A tryptophan set on a β-strand, with acidic residues to one side and a largely hydrophobic helical patch to the other, was the most distinctive residue of the site studied here. The target was the ribosomal silencing factor RsfS of Shigella flexneri, and the binder was a 67-residue minibinder that met it with two helices. Every complex described below was computed, so the structures and binding outcomes are predictions rather than measurements.

Target sequence: MQGKALQDFVIDKIDDLKGQDIIALDVQGKSSITDCMIICTGTSSRHVMSIADHVVQESRAAGLLPLGVEGENSADWIVVDLGDVIVHVMQEESRRLYELEKLWS

Starting binder sequence: SRANMTRLERRKREILIIIFALKLILAGAQARYREDGSQENADTVADLKRKLADSQRELAEVEKLMQ

This is the structural model for those sequences.
């Protein structure tokens, strides 16, 4: 599972747990690390952790092993690396402060 | 493919992902601090600089091990 299908899969799993303000950014041509960044908002540390864990577990169940997960010790911003897609799960305050999606415009 | 990287290559990749994001976030925080010099905005800039420096040091350690 890759490309648009992977993006749609990740968005669906974030939606399963009511992740908010989901944005998918095409970063081809701006970074060689990945093709797409998906950014979403959780309403609490627990919600952020739950969204990230759901994405990880559902990806594994679908046969796509995550390459890495960062930030689990601090649940204000968690990064799930799926290779062609990198998922940023952020608390509302961190999302607003960091404004990652605006830096790509 | 990204799926067959060694353990050190995967760690380096994860650090580079964090550094890339931290540089963008820091640029935004610095811009907000220039427009609003509150202590909160100053503290945010300082915290992000520390996180970036820590990640850059970790990258250097991983790169040493890969040689």
């Amino acid at each position: 599972m890759q490309g648009k299908a992977l993006q749609d899969f990740v968005i669906d799993k974030i939606d399963d747990l009511k992740g908010q303000d989901i944005i998918a950014l095409d970063v081809q041509g701006k970074s060689s690390i990945t093709d797409c960044m998906i950014i979403c908002t959780g309403t609490s540390s627990r919600h952020v952790m739950s969204i990230a864990d759901h994405v990880v577990q559902e990806s594994r169940a679908a046969g796509l092993l995550p390459l890495g997960v960062e930030g689990e010790n601090s649940a204000d911003w968690i990064v799930v690396d799926l290779g062609d897609v990198i998922v940023h799960v952020m608390q509302e305050e961190s999302r607003r402060l960091y404004e990652l999606e605006k830096l790509w415009s | 493919s990204r799926a067959n990287m060694t353990r050190l290559e995967r760690r380096k990749r994860e650090i580079l992902i964090i550094i890339f994001a931290l540089k963008l976030i820091l640029a935004g925080a610095q811009a907000r601090y220039r427009e609003d010099g509150s202590q909160e905005n100053a503290d945010t800039v300082a915290d992000l600089k520390r996180k970036l420096a820590d990640s850059q040091r970790e990258l250097a350690e991983v790169e040493k091990l890969m040689q």

In the starting model, the binder's first helix made most of the contacts, running from the target's Leu67, Glu70 and Asp81 across that tryptophan, Trp77, to Tyr98 and Leu100. The second helix touched the target's Leu97. Each step was compared with the parent sequence, meaning the best design up to that point, and its changes were carried forward only if they ranked higher.

## Step 1: Ile25→Leu

The binder's Ile25, on the first helix, lay against the target's Trp77, Tyr98 and Leu100. Given leucine there, the binder was predicted to bind about as well as before, and isoleucine stayed. The pose shifted, and Leu25 met the target's Leu97 and Glu101 instead, suggesting that a side chain of equal size could find comparable packing nearby.

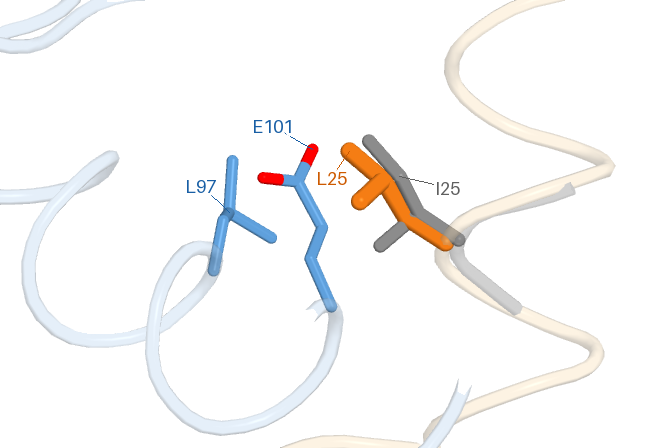
Ile25→Leu beside target Leu97 and Glu101, with the old binder laid onto the new pose, the old side chain gray, the new one orange and target residues blue. Only one of the repeated predictions is pictured each time, with dashes for its possible hydrogen bonds; only those that persist from model to model count as bonds in the text.

## Step 2: Glu14→Thr

Glu14, on the binder's first helix, held its negative charge close to the target's Glu70 and Asp81. As a variant of the parent sequence, Glu14→Thr was predicted to be a far stronger binder, and it was carried forward. In a shifted pose, Thr14 rested against the target's Gly68, Glu70 and Asp81 and hydrogen-bonded to Asp81. The gain probably came from replacing a repelled carboxylate with a small, neutral hydrogen-bond donor.

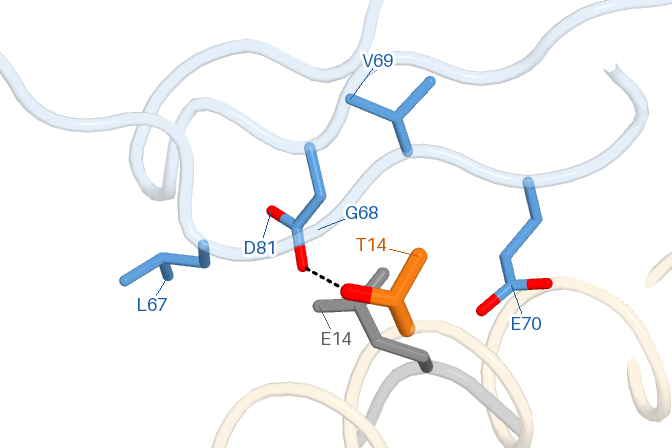
Glu14→Thr with target Leu67, Gly68, Val69, Glu70 and Asp81.

## Step 3: Arg11→Tyr

One helical turn away, the binder's Arg11 formed a salt bridge with the target's Glu70. When Arg11→Tyr was assessed, the computed verdict was a large loss, and arginine was retained. Tyr11 only grazed Glu70. Removing a positive charge beside an acidic surface may have contributed, although the broken bridge alone need not explain so large an effect.

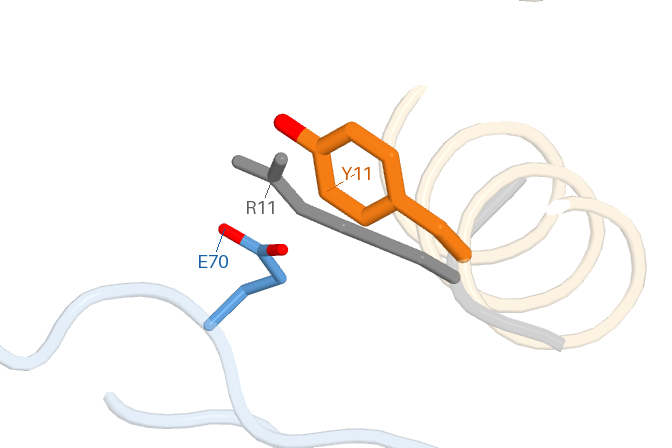
Arg11→Tyr beside target Glu70.

## Step 4: Arg7→Glu

Arg7, early in the binder's first helix, had no lasting contact with the target. The Arg7→Glu change left predicted affinity essentially unaltered and was not adopted. Glu7 likewise found no steady partner. The bridge from binder Arg11 to target Glu70 disappeared without evident cost, suggesting that this pairing was not itself essential.

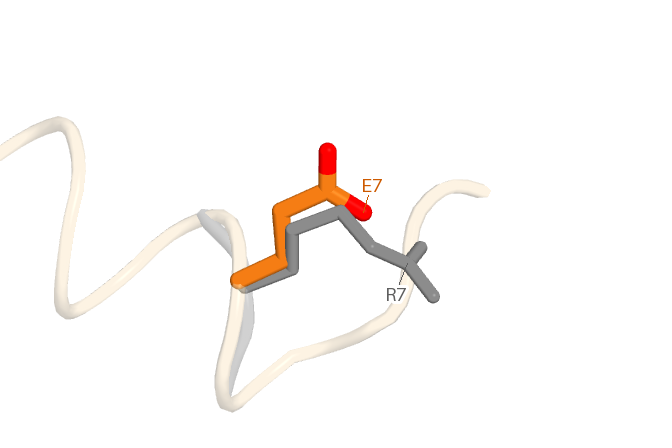
Arg7→Glu, with no target residue near enough to be drawn.

## Step 5: Ile15→Gln + Leu48→Met

The binder's Ile15 brushed the target's Glu70, while Leu48, on its second helix, leaned on the target's Tyr98. The modelled interaction suffered when both were changed, and the pair was discarded. Gln15 and Met48 kept the same partners, but binder Thr14 lost its hydrogen bond to target Asp81, and binder Arg11 its salt bridge. The cost may therefore have been indirect, and it could not be assigned to either change.

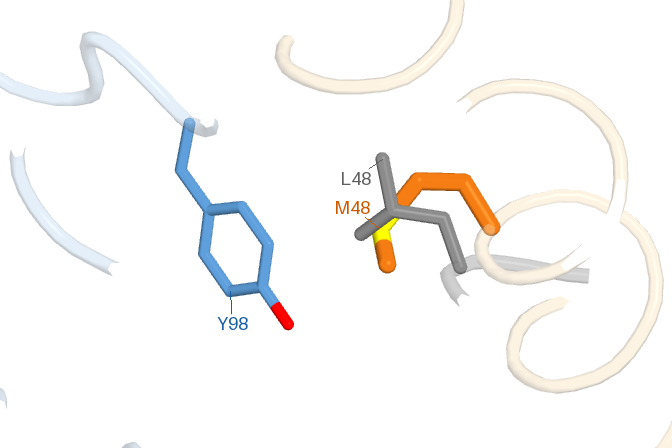
Leu48→Met against target Tyr98.

## Step 6: Ile25→Ala

In the parent sequence, Ile25 now sat among the target's Trp77, Tyr98, Leu100 and Leu103. Following Ile25→Ala, predicted binding was probably weaker, so isoleucine remained. Ala25 no longer reached Trp77 and scarcely met the other three. A methyl group was perhaps too small to fill this hydrophobic patch.

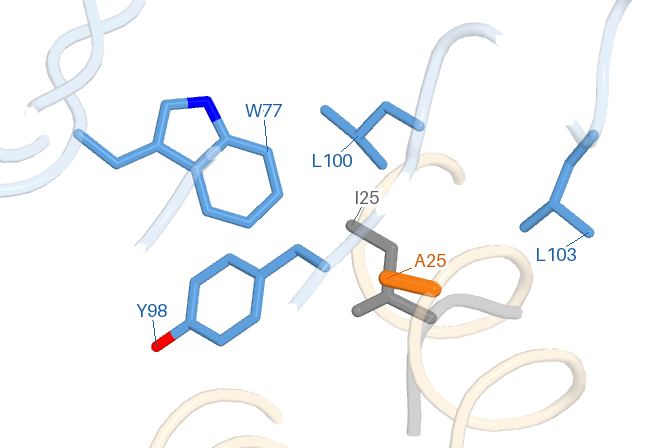
Ile25→Ala among target Trp77, Tyr98, Leu100 and Leu103.

## Step 7: Glu40→Gln

Glu40, on the binder's second helix, formed a salt bridge with the target's Arg96, touched Leu97 and lay near the like charge of Glu93. With glutamine in its place, the binder was expected to bind less well, and the change was dropped. Gln40 kept only the Leu97 contact, which implied that the attraction to Arg96 had outweighed the repulsion from Glu93.

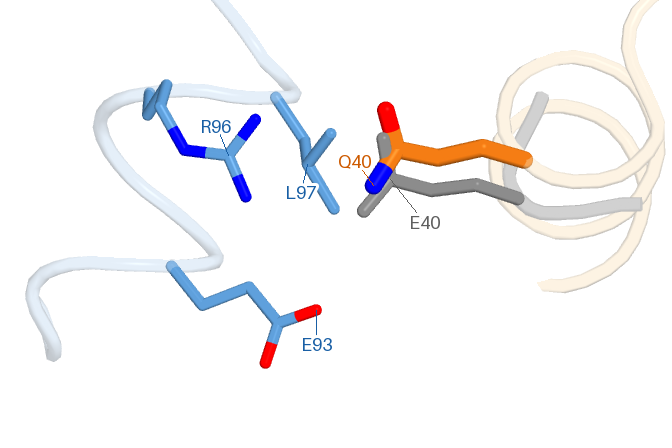
Glu40→Gln with target Glu93, Arg96 and Leu97.

## Step 8: Asp47→Arg

Further along that helix, the binder's Asp47 hydrogen-bonded to the target's Tyr98 while lying close to its acidic Asp76. The Asp47→Arg variant was a weaker binder in the prediction and was set aside. Arg47 still bonded to Tyr98 but formed no salt bridge with Asp76, and the binder's Lys51 lost its own bond to Tyr98. The long cationic side chain may have disturbed that neighbouring lysine.

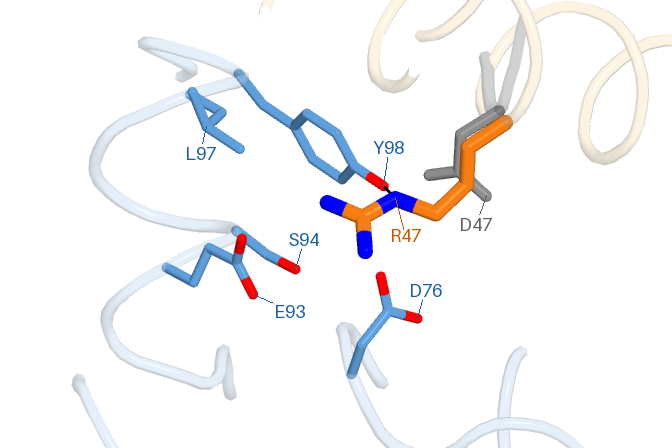
Asp47→Arg with target Asp76, Glu93, Ser94, Leu97 and Tyr98.

## Step 9: Ile18→Phe + Glu58→Lys

Ile18, on the binder's first helix, touched the target's Glu70 and Val79, and Glu58, on the second, placed a like charge near that same glutamate. The predicted verdict on the two changes was a gain, and both entered the parent sequence. Phe18 kept the old contacts and added the target's Gly71 and Trp77, while Lys58 formed a salt bridge with Glu70 as binder Arg11 gave up its own. Broader packing and better charge matching were both plausible causes, but neither change was tested alone.

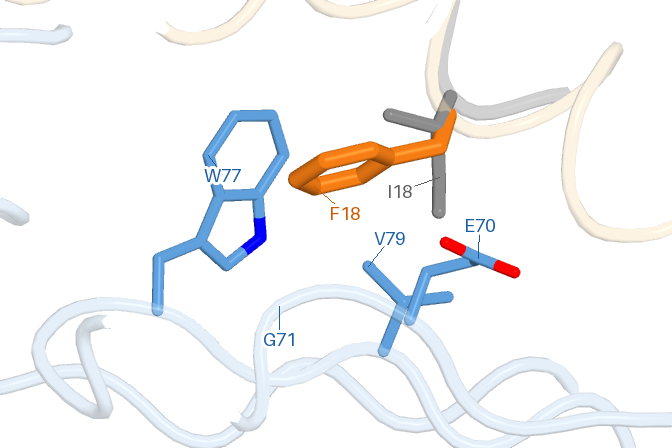
Ile18→Phe with target Glu70, Gly71, Trp77 and Val79.

## Step 10: Arg13→His

Arg13, on the binder's first helix, hydrogen-bonded to the target's backbone at Ile33 and Gly83, lay against Leu67 and paired with Asp81. Changing it to histidine made little difference to computed affinity, and arginine was kept. His13 lost the backbone bonds but still touched Leu67 and hydrogen-bonded to Asp81, which apparently sufficed.

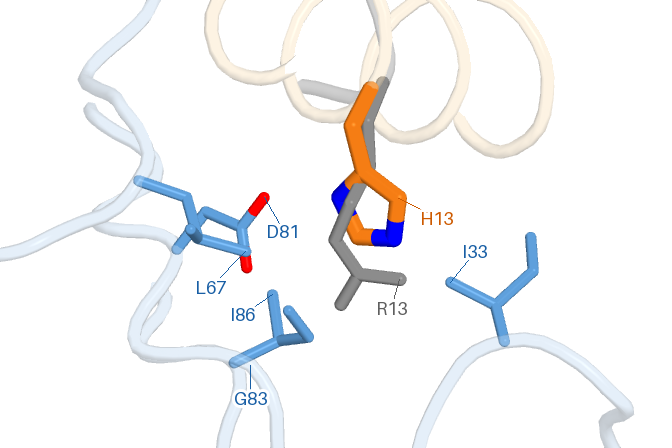
Arg13→His with target Ile33, Leu67, Asp81, Gly83 and Ile86.

## Step 11: Arg2→Trp

Arg2, in the binder's N-terminal loop, rested on the target's Leu64 and Leu67 and bonded to the backbone of Leu65. The predicted interaction was largely unaffected by Arg2→Trp, which was not retained. Trp2 lay against the target's Leu67 and Gly83 and hydrogen-bonded to Asp84, in what seemed an even exchange of contacts.

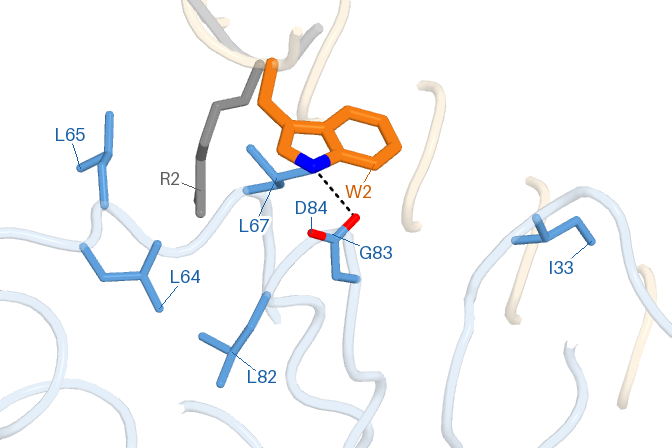
Arg2→Trp with target residues including Leu64, Leu65, Leu67, Gly83 and Asp84.

## Step 12: Phe18→Trp

The binder's Phe18 covered the target's Glu70, Gly71, Trp77 and Val79. After Phe18→Trp, the binder was expected to hold the target less tightly, so phenylalanine stayed. Trp18 touched the same residues, and its contacts therefore did not explain the loss. The larger ring may simply have fitted less comfortably.

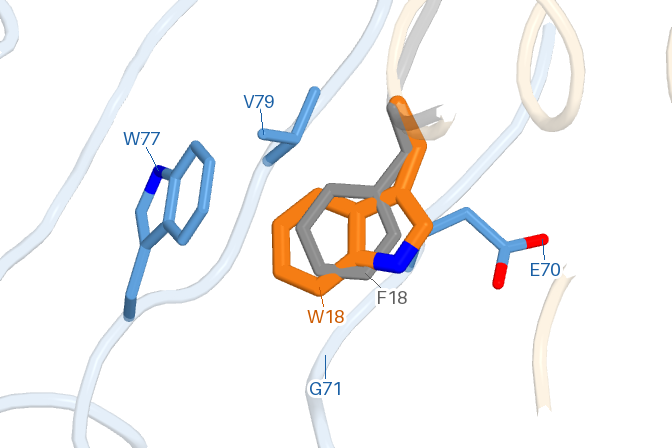
Phe18→Trp against target Glu70, Gly71, Trp77 and Val79.

## Step 13: Lys51→Tyr

Lys51, on the binder's second helix, made a salt bridge with the target's Asp76 and a hydrogen bond with Tyr98. Given tyrosine here, the binder was predicted to bind much as before, and the parent sequence stood. Tyr51 traded both interactions for contact with the target's Ser74, suggesting that they were either modest in value or replaceable.

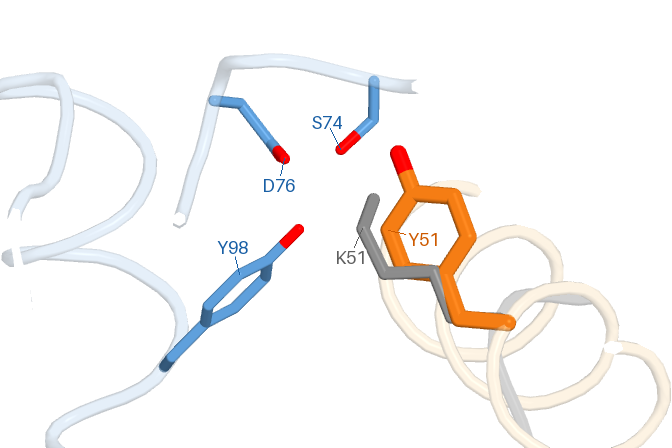
Lys51→Tyr with target Ser74, Asp76 and Tyr98.

## Step 14: Arg2→Met + Arg32→Lys

The binder's Arg2 contacted the target's Leu64, Leu65 and Leu67, while Arg32, late in its first helix, paired with the target's Glu99 and bonded to the Leu97 backbone. The double variant was modelled as an about equally effective binder and was not taken forward. Met2 touched the target's Leu67 and Gly83, and Lys32 kept the salt bridge without the backbone bond. A positive charge may have been enough at position 32, although opposing effects could have cancelled.

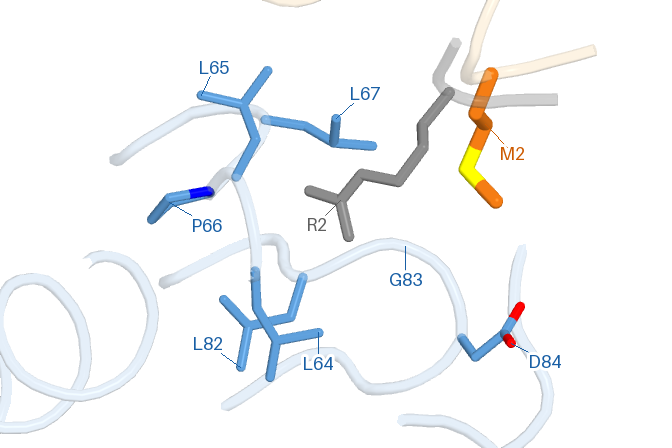
Arg2→Met with target residues including Leu64, Leu65, Leu67 and Gly83.

## Step 15: Arg2→Ile + Ile25→Trp

Here the binder's Arg2, beside the same target leucines, was changed together with Ile25, which sat against the target's Trp77, Tyr98 and Leu100. The computed verdict was a large loss, and neither change was kept. Ile2 touched only the target's Leu67, whereas Trp25 added the target's Met90 and Leu103 to the existing partners. Since position 2 had tolerated other side chains, crowding at position 25 was the likelier cause, though it was not isolated.

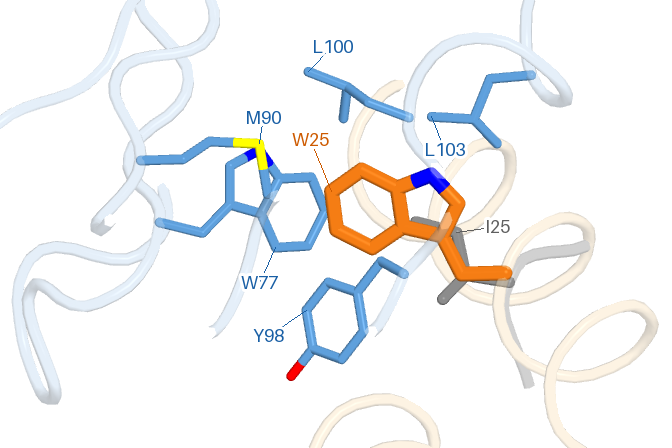
Ile25→Trp among target Trp77, Met90, Tyr98, Leu100 and Leu103.

## Step 16: Arg2→Phe

The binder's Arg2 still lay on the target's Leu64 and Leu67, bonded to the Leu65 backbone. The Arg2→Phe change slightly increased predicted affinity and joined the parent sequence. Phe2 settled against the target's Leu67 and Gly83, and binder Arg10 gained contact with target Leu65. A phenyl ring may have suited this surface, but tryptophan and methionine had reached the same residues without benefit, so the contacts did not fully explain the small gain.

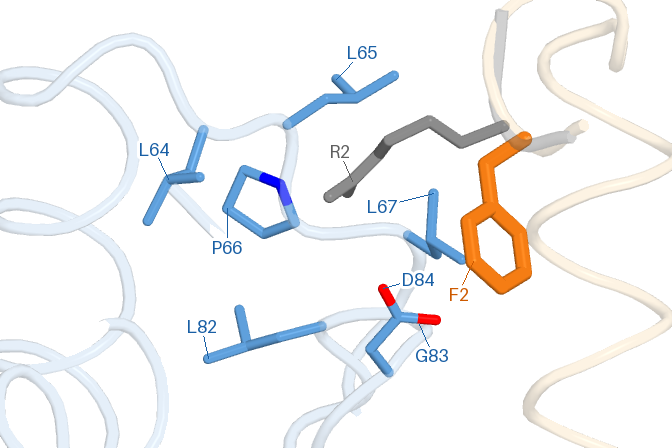
Arg2→Phe with target residues including Leu64, Leu65, Leu67 and Gly83.

## Step 17: Leu24→Lys + Ser55→Ala

Leu24, on the binder's first helix, touched the target's Leu103, while Ser55, on the second, had no stable partner. The modelled interaction was essentially unaffected by the two changes, and they were left out. Lys24 maintained the Leu103 contact, presumably through its aliphatic stem, and Ala55 remained unengaged.

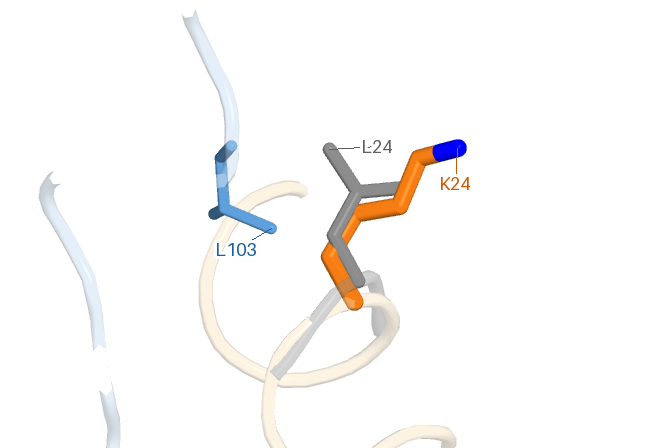
Leu24→Lys beside target Leu103.

## Step 18: Phe2→Tyr

The binder's Phe2 rested on the target's Leu67 and Gly83. Following Phe2→Tyr, the binder was expected to bind about as tightly as the parent sequence, which was retained. Tyr2 preserved the packing and added hydrogen bonds to the target's Asp84 side chain and the backbone of Gly83 and Asp84. These may have done little more than replace bonds to water.

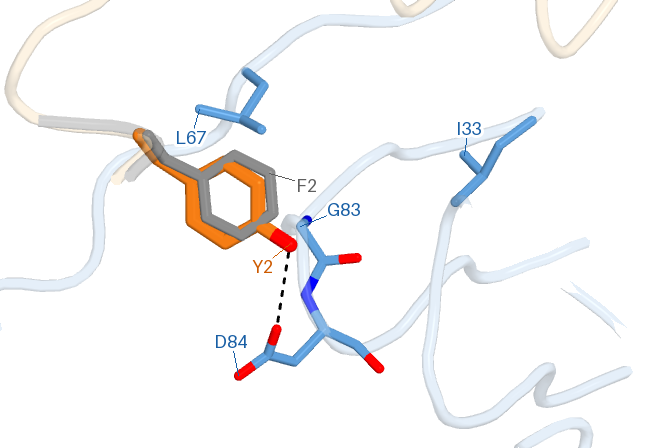
Phe2→Tyr with target Ile33, Leu67, Gly83 and Asp84.

## The resulting design and the preferences of the site

The best design overall carried Arg2→Phe + Glu14→Thr + Ile18→Phe + Glu58→Lys. It ranked far above the starting binder, and its interface was predicted with confidence.

Final binder sequence: SFANMTRLERRKRTILIFIFALKLILAGAQARYREDGSQENADTVADLKRKLADSQRKLAEVEKLMQ

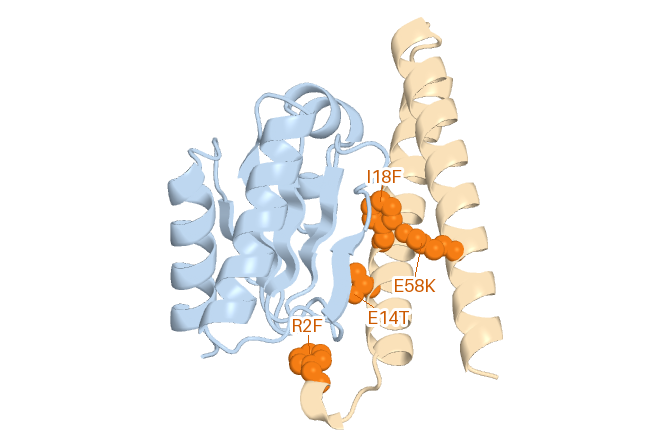
The whole final complex, with the target pale blue, the binder pale orange and the side chains that differ from the start as orange spheres.

Above all, the predictions favored a binder that accommodated the target's acidic Glu70 and Asp81. This meant a small, neutral hydrogen-bond donor at binder position 14, arginine rather than tyrosine at 11, and a partner for Asp81 at 13, where arginine and histidine both served. Lysine at 58, facing Glu70, was favored jointly with phenylalanine at 18, which reached the target's Trp77.

Around that tryptophan, the models preferred closely sized hydrophobic side chains, with isoleucine or leucine at binder position 25. The binder's Ile17, Ala21 and Leu22 extended this face but were never varied. On the second helix, glutamate was favored at 40, opposite the target's Arg96, and aspartate at 47, beside its Tyr98. Phenylalanine at binder position 2 offered a slight advantage, while positions 7, 24, 32, 51 and 55 tolerated the replacements tried.

The predictions argued against an acid at binder position 14, tryptophan at 18, glutamine at 40, arginine at 47 and the combination of Gln15 with Met48. With less certainty, they also disfavored a side chain at 25 as small as alanine or as large as tryptophan.